The starting design is a 68-residue minibinder against a glyoxalase from Actinomycetes, and it sits with its second and third helices against a helix of the target and the neighbouring loop and strands. The structures are computed, so every effect on binding described here is a prediction rather than a measurement.

Target sequence: MTSPIHLHSTVLGAPDPQQLARFYANLLGWELGDDDREWATIASPTGGGKLSFQLEENFERPVWPEEPGRQQMMMHLDLKVDDLARAAAHAAECGAKRASHQPQDDVIVFFDPAGHPFCLFEN

Starting binder sequence: NGGRNMKGLTREQMKEILKEIKEAVKDEPELENVAETLIEEIEEDKGSVKKYEDLVEDVVERYEKIKQ

Structure prediction before any mutation:
């Protein structure tokens, strides 16, 4: 049995969609598609996924770990890597900022340039 | 430039090298952020720091190219 609904893309809110799209394109080695002030997209060169970035003019940076009354992350990307130390260096070079709080030994939490948390993990 | 051999360095030796480079490359934000990230990873990693040897070597080599 198959669903008539298919996941097309994940959309991240951003104050600067073009900046964020370029960050993730460099991070993932993906290709830019749409490239506009209000909307930008990237796609895997092998067809394995898409991310989209939508302008939010009133964007507030998420606060993580969660604090009551502060903007929550709501969702985050989990990004599988082959070598966690190498991937962490690569993420930093692309402009991600390592979070000061790291609750799991086999996961590294970073913030993208818009402040979205994301996780790197190795099998 | 010849390769640098970072094999056998202790956790503290790696952090010291990276801290010196981080302070020296304030106008290179990408390399500065890489150095800071590695310092924090090395500090918090409970296992062997051997996995960081090539990454520290790369930071050193990149710094030496900038100085020239």
């Amino acid at each position: 049995m198959t669903s008539p609904i298919h996941l097309h893309s994940t959309v991240l809110g951003a104050p600067d969609p073009q900046q964020l799209a370029r960050f993730y394109a460099n991070l993932l080695g993906w290709e830019l598609g749409d490239d506009d002030r209000e909307w930008a997209t990237i796609a895997s060169p092998t067809g394995g996924g898409k991310l989209s970035f939508q302008l939010e003019e009133n964007f507030e940076r998420p606060v993580w770990p969660e604090e009551p009354g502060r903007q929550q992350m709501m969702m985050h990307l989990d990004l599988k890597v082959d070598d966690l130390a190498r991937a962490a260096a690569h993420a930093a070079e692309c402009g991600a900022k390592r979070a000061s709080h790291q609750p799991q030994d086999d996961v590294i939490v970073f913030f993208d340039p818009a402040g979205h948390p994301f996780c790197l993990f190795e099998n | 430039n010849g390769g640098r051999n970072m094999k056998g360095l202790t956790r503290e030796q790696m952090k010291e090298i990276l801290k010196e480079i981080k302070e020296a490359v304030k106008d290179e934000p990408e390399l500065e952020n890489v150095a800071e990230t590695l310092i924090e990873e090395i500090e918090e990693d409970k296992g062997s720091v051997k996995k960081y040897e090539d990454l520290v070597e790369d930071v050193v080599e990149r710094y030496e190219k900038i100085k020239q």

The target's helix presents Ala85, Ala88, Ala89 and Ala92 between the charged Arg86 and Glu93. Beside it lie a loop carrying Lys97 and Arg98, and the strand residues Ile108 and Phe110. The binder's second helix runs from Glu93 toward Arg98, with Thr37 resting on the target's Ala88, Ala92 and Phe110, while its third helix covers Ala85. Each variant is made from the best design so far, called the reference, and compared with it.

Q: The binder's Val34 packs against the target's Ala92 and Glu93, Glu41 touches Ile108 and forms a salt bridge with Arg98, and Leu55 lies on Ala85 and Arg86. Methionine in place of Val34, serine in place of Glu41 and tyrosine in place of Leu55 would impair recognition of the target. True?

A: True, predicted recognition is greatly impaired, and the binder has no reliable placement. Crowding by the larger side chains or the loss of a charge pair could be responsible.

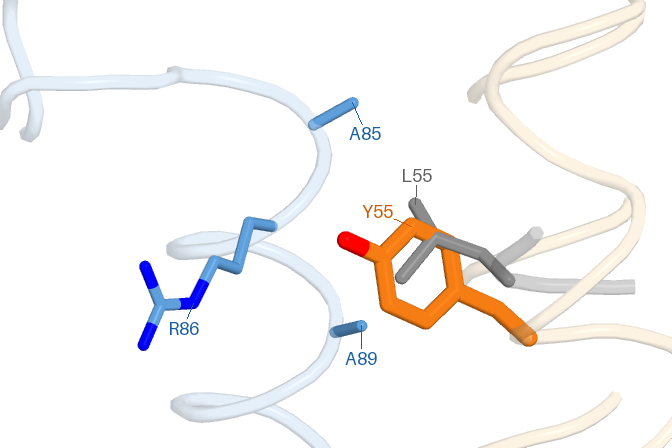
Tyrosine in place of Leu55 near the target's Ala85, Arg86 and Ala89, with the old side chain gray, the new one orange and target residues blue. Only one of the repeated predictions is pictured each time, with dashes for its possible hydrogen bonds; the description keeps to bonds found in a majority of the models.

Q: The binder's Arg62 forms a salt bridge with the target's Glu93. What is the expected binding outcome of histidine in place of Arg62?

A: Probably diminished binding, with an uncertain pose. Histidine is shorter and mostly uncharged, so it likely cannot sustain the bridge.

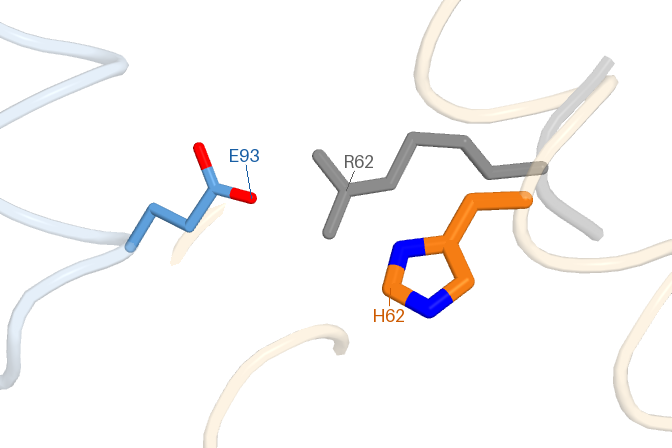
Histidine in place of Arg62, with the target's Glu93.

Q: The binder's Gly8 has no steady target contact, Glu30 sits near the like-charged Glu93, and Lys46 grazes Asp105. Where does a variant with threonine in place of both Gly8 and Lys46, and asparagine in place of Glu30, stand relative to the reference?

A: Behind it in predicted binding, with no dependable pose. Removing a repulsion might seem helpful, but its effect cannot be separated from those of the two loop replacements.

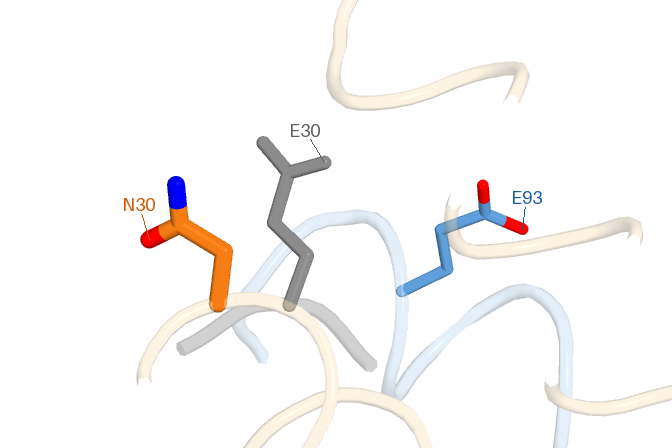
Asparagine in place of Glu30, overlaid on the earlier pose, with the target's Glu93.

Q: The binder's Asn33 hydrogen-bonds to the backbone of the target's Ala92 and Ala96 and touches Lys97, while Glu41 and Arg62 pair with Arg98 and Glu93. Valine in place of Asn33, proline in place of Glu41 and glutamate in place of Arg62 would impair recognition. True?

A: True, modelled recognition falls sharply and the docking becomes unclear. Each replacement is suspect: valine's side chain cannot hydrogen-bond, proline disrupts helices, and glutamate would repel Glu93.

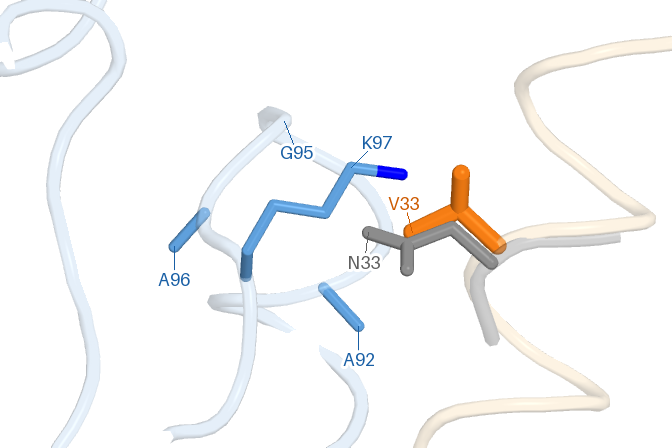
Valine in place of Asn33, overlaid on the earlier pose, with the target's Ala92, Gly95, Ala96 and Lys97.

Q: The binder's Val34 rests on the target's Ala92 and Glu93. What is the expected binding outcome of tyrosine in place of Val34 alone?

A: Probably much diminished binding, with no convincing pose. Where two helices lie close together, there may be no room for an aromatic ring.

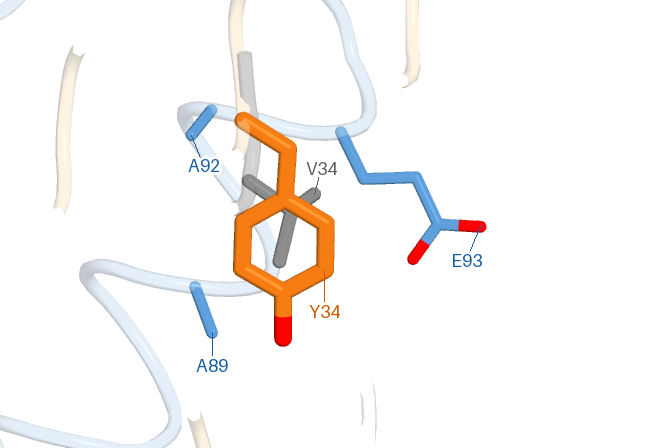
Tyrosine in place of Val34, with the target's Ala89, Ala92 and Glu93.

Q: The binder's Glu44 pairs with the target's Arg98, Tyr52 touches Ala85, and Arg62 pairs with Glu93. Where does a variant with aspartate in place of Glu44, phenylalanine in place of Tyr52 and tyrosine in place of Arg62 stand?

A: Far behind the reference in computed binding, and its position is unresolved. Losing the positive charge at 62 is a plausible cause, though the shorter acid or missing hydroxyl may contribute.

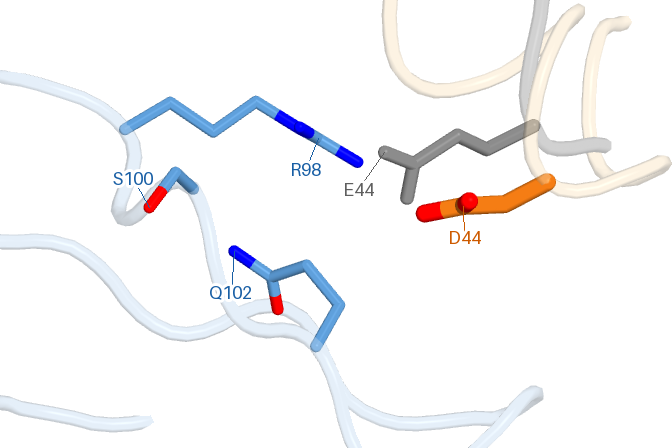
Aspartate in place of Glu44, overlaid on the earlier pose, with the target's Arg98, Ser100 and Gln102.

Q: The binder's Glu41 packs against the target's Ile108 and Arg98, forming a salt bridge with the latter. Aspartate in place of Glu41 would impair recognition. True?

A: Not true; recognition is predicted to improve, and this variant becomes the reference. Asp41 keeps the bridge but gives up the packing. The contacts do not explain the gain, though a shorter acid may keep its charge farther from the nonpolar Ile108.

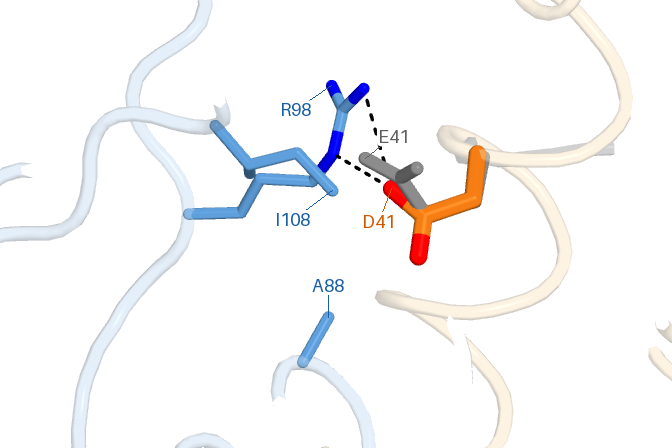
Aspartate in place of Glu41, with the target's Ala88, Arg98 and Ile108.

Q: With Asp41 carried forward, the binder's Val34 still meets the target's Ala92 and Glu93. What is the expected binding outcome of alanine in place of Val34?

A: Probably much diminished binding, without a settled pose. Alanine may leave a gap where tyrosine would crowd, suggesting a narrow range of acceptable sizes.

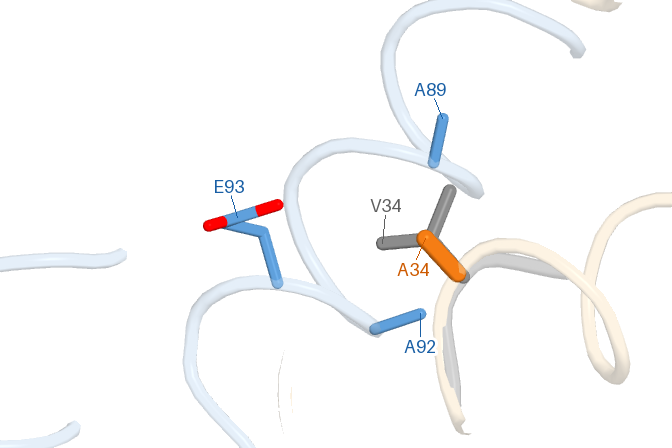
Alanine in place of Val34, overlaid on the earlier pose, with the target's Ala89, Ala92 and Glu93.

Q: Would you please tell me where a variant with glutamine in place of Arg62, the binder's partner for the target's Glu93, stands?

A: Far behind the reference in predicted binding, with its placement in doubt. Glutamine is fairly long and polar but neutral, so this result, like histidine's, points to a need for positive charge.

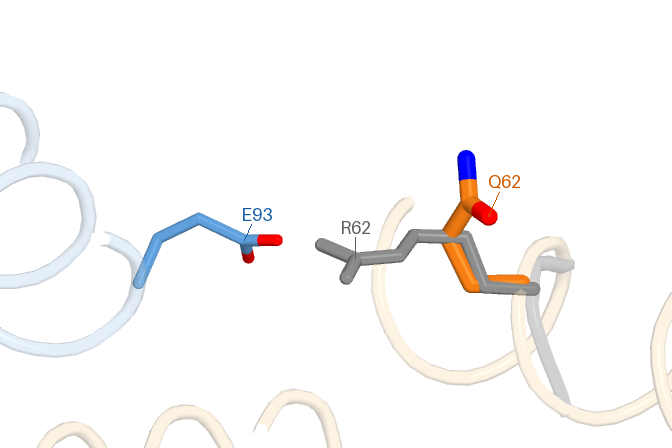
Glutamine in place of Arg62, overlaid on the earlier pose, with the target's Glu93.

Q: The binder's Asn33 bonds to the target's backbone, Lys46 brushes Asp105, and Arg62 pairs with Glu93. Aspartate in place of Asn33, alanine in place of Lys46 and lysine in place of Arg62 would impair recognition. True?

A: True, predicted recognition is severely impaired, and no trustworthy pose emerges. Lysine preserves the charge at 62, whereas aspartate cannot donate hydrogen bonds as asparagine does. That makes position 33 a likely culprit, though it is not tested alone here.

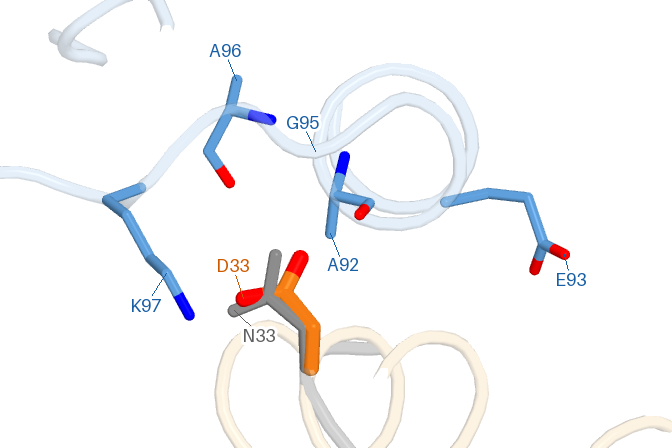
Aspartate in place of Asn33, overlaid on the earlier pose, with the target's Ala92, Glu93, Gly95, Ala96 and Lys97.

Q: What is the expected binding outcome of tyrosine in place of Asn33, the binder residue that bonds to the backbone of the target's Ala92 and Ala96?

A: Probably much diminished binding, and the binder finds no clear seat. A bulky ring likely cannot reproduce the small amide's bonds at the end of the target's helix.

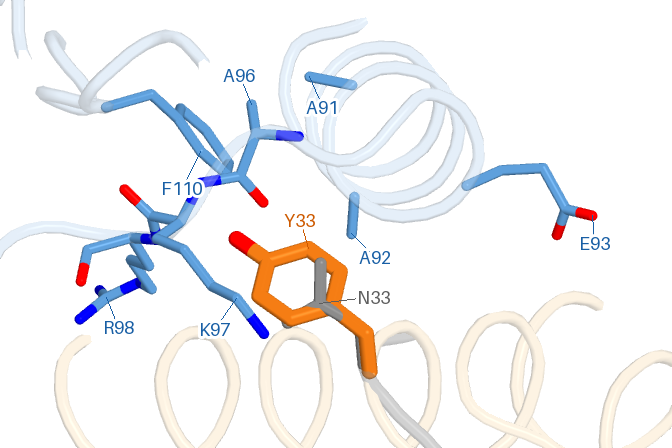
Tyrosine in place of Asn33, overlaid on the earlier pose, with the target's Ala91 to Glu93, Ala96 to Arg98, and Phe110.

Q: The binder's Glu30 now only skims the target's Ala92 and Glu93, while Arg62 pairs with Glu93. Where does a variant with arginine in place of Glu30 and lysine in place of Arg62 stand?

A: Ahead of the reference in predicted binding, so both replacements carry forward. Arg30 hydrogen-bonds to the backbone of the target's Glu93 and Cys94 and packs against Cys94 and Gly95, while Lys62 keeps the salt bridge. The end of a helix exposes carbonyl oxygens that suit a positive side chain, a plausible source of the gain, although neither replacement is tested alone.

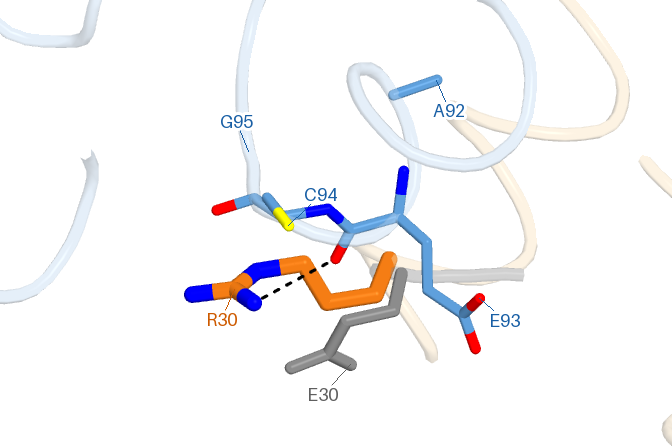
Arginine in place of Glu30, with the target's Ala92, Glu93, Cys94 and Gly95.

Q: The binder's Asp41 pairs with the target's Arg98, while Ile17 and Lys50 make no lasting target contact. Leucine in place of both Ile17 and Asp41, with glutamate in place of Lys50, would impair recognition. True?

A: Not true; modelled recognition improves, and this variant becomes the reference. Leu41 packs against the target's Arg98 and Ile108, while Leu17 and Glu50 stay out of contact. The binder's Asp58 gains a salt bridge with Arg86, and Glu40 stops packing against Arg98 but keeps its bridge. With Glu40 and Glu44 satisfying that arginine's charge, position 41 may be free to cover nonpolar surface, though the credit belongs to the three replacements together.

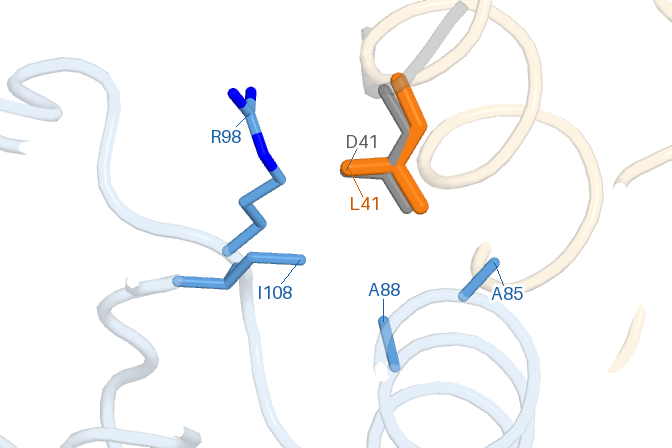
Leucine in place of Asp41, with the target's Ala85, Ala88, Arg98 and Ile108.

Q: The binder's Arg4 lies in a loop with no steady target contact. What is the expected binding outcome of asparagine in place of Arg4?

A: Probably unchanged binding, and the reference stays. Asn4 also makes no lasting contact, which likely explains the indifference.

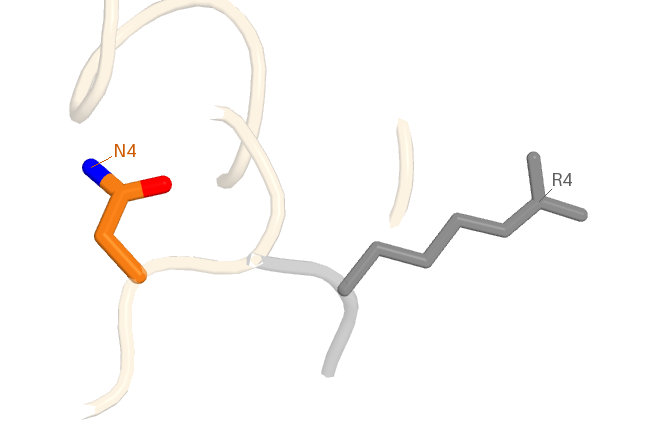
Asparagine in place of Arg4, with the old binder overlaid on the new pose and no target residue near enough to draw.

Q: The binder's Glu40 pairs with the target's Arg98, Leu41 touches Arg98 and Ile108, and Leu55 covers Ala85 and Arg86. Where does a variant with aspartate in place of Glu40, phenylalanine in place of Leu41 and alanine in place of Leu55 stand?

A: Far behind the reference in predicted binding. Asp40 touches Arg98 without a salt bridge, Phe41 leaves Arg98 and lies against Leu84, Ala85, Ala88 and Ile108, and Ala55 keeps leucine's partners. The binder's Arg30, Val34 and Thr37 gain packing against Glu93, Ala89 and Arg98, respectively. These additions apparently fail to offset the lost bridge, the ring's bulk or the thinner cover at 55.

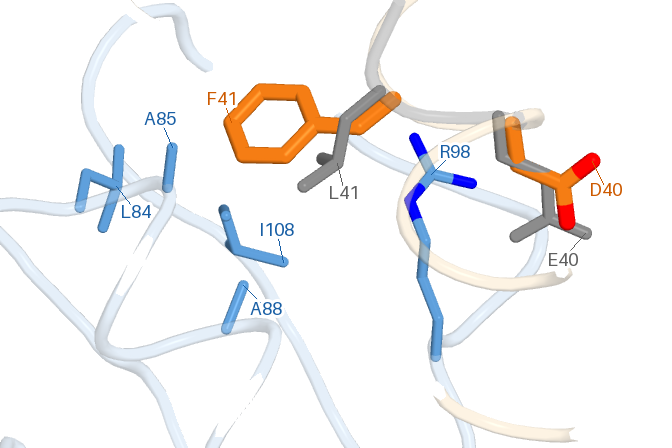
Phenylalanine in place of Leu41 and aspartate in place of Glu40, with the target's Leu84, Ala85, Ala88, Arg98 and Ile108.

Q: The binder's Val34 packs against the target's Ala92 and Glu93. Isoleucine in place of Val34 would impair recognition. True?

A: True, computed recognition is impaired. Ile34 keeps the same partners, but the binder's Arg30 stops packing against Cys94 and Asp58 loses its bridge to Arg86. Even one extra carbon may nudge the helices out of position.

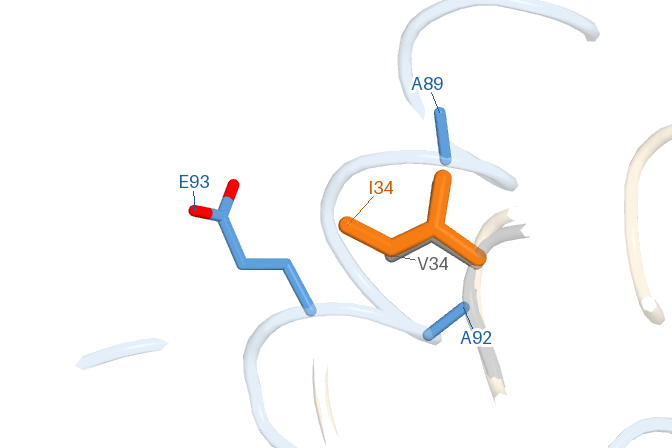
Isoleucine in place of Val34, with the target's Ala89, Ala92 and Glu93.

Q: The binder's Asn33 touches the target's Ala92 and bonds to its backbone and that of Ala96. What is the expected binding outcome of glutamate in place of Asn33?

A: Probably much diminished binding. Glu33 still touches Ala92 and gains a salt bridge with Lys97 and a hydrogen bond to Arg98's backbone, but the original hydrogen bonds vanish. The binder's Thr37 also comes off Ala92, and Leu41 off Arg98. An exposed charge pair seems a poor trade for asparagine's close fit.

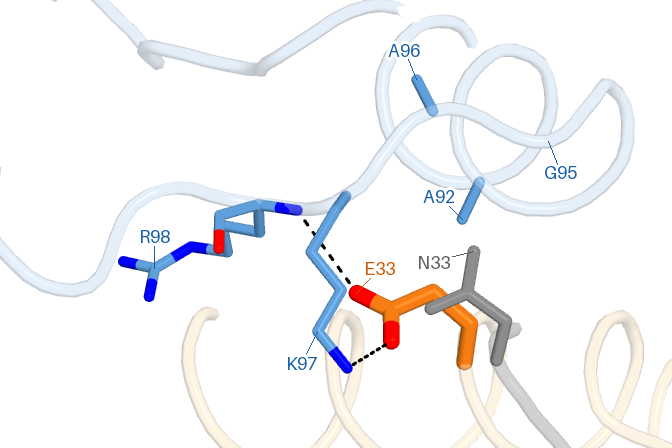
Glutamate in place of Asn33, with the target's Ala92, Gly95, Ala96, Lys97 and Arg98.

Q: The binder's Glu44 pairs with the target's Arg98, and Leu55 rests on Ala85 and Arg86. Where does a variant with isoleucine in place of both Glu44 and Leu55 stand?

A: Behind the reference in predicted binding. Ile44 hardly reaches Arg98, while Ile55 keeps leucine's partners. The lost salt bridge is the likelier cause, though the altered branching at 55 may matter too.

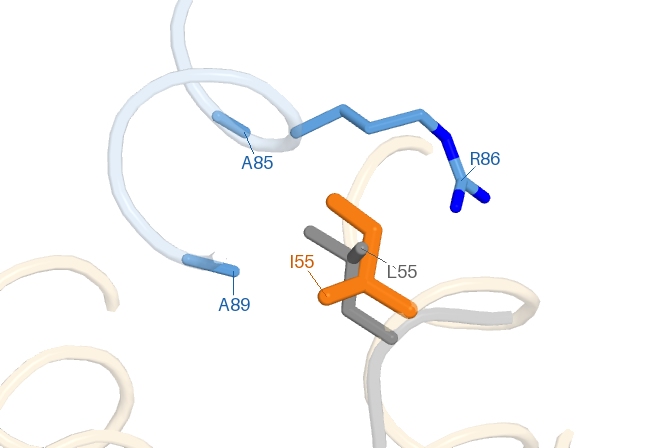
Isoleucine in place of Leu55, with the target's Ala85, Arg86 and Ala89.

The best design overall carries leucine in place of Ile17, arginine in place of Glu30, leucine in place of Glu41 (by way of aspartate), glutamate in place of Lys50 and lysine in place of Arg62. It is predicted to bind far better than the start, with a confidently modelled interface.

Final binder sequence: NGGRNMKGLTREQMKELLKEIKEAVKDEPRLENVAETLIELIEEDKGSVEKYEDLVEDVVEKYEKIKQ

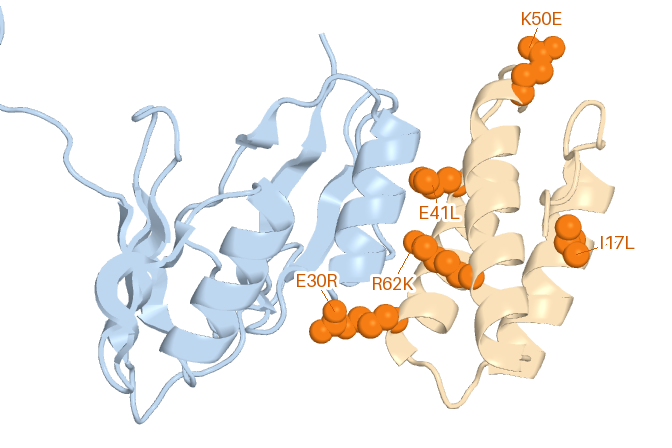
The whole final complex, with the target pale blue, the binder pale orange and the side chains that differ from the start as orange spheres.

The predictions favor a binder that fits closely over the target's alanine-rich helix. At the binder's position 33 they favor asparagine, bonding to the backbone of Ala92 and Ala96, and at 34 valine, which outperforms both smaller and larger side chains. The binder's Thr37 on Ala92 and Phe110, and Lys51, Tyr52 and Leu55 on Ala85, complete the packing, though none is tested alone. Leucine at 41 appears to suit the target's Ile108 and the stalk of Arg98.

Around this core, the predictions favor complementary charges: the binder's Arg30 at the end of the target's helix, lysine or arginine at 62 for Glu93, glutamates at 40 and 44 for Arg98, and Asp58 for Arg86. They disfavor aromatic rings at 33 or 34, neutral side chains at 62, and new contacts gained at the expense of Asn33's hydrogen bonds or the salt bridges from 40 and 44.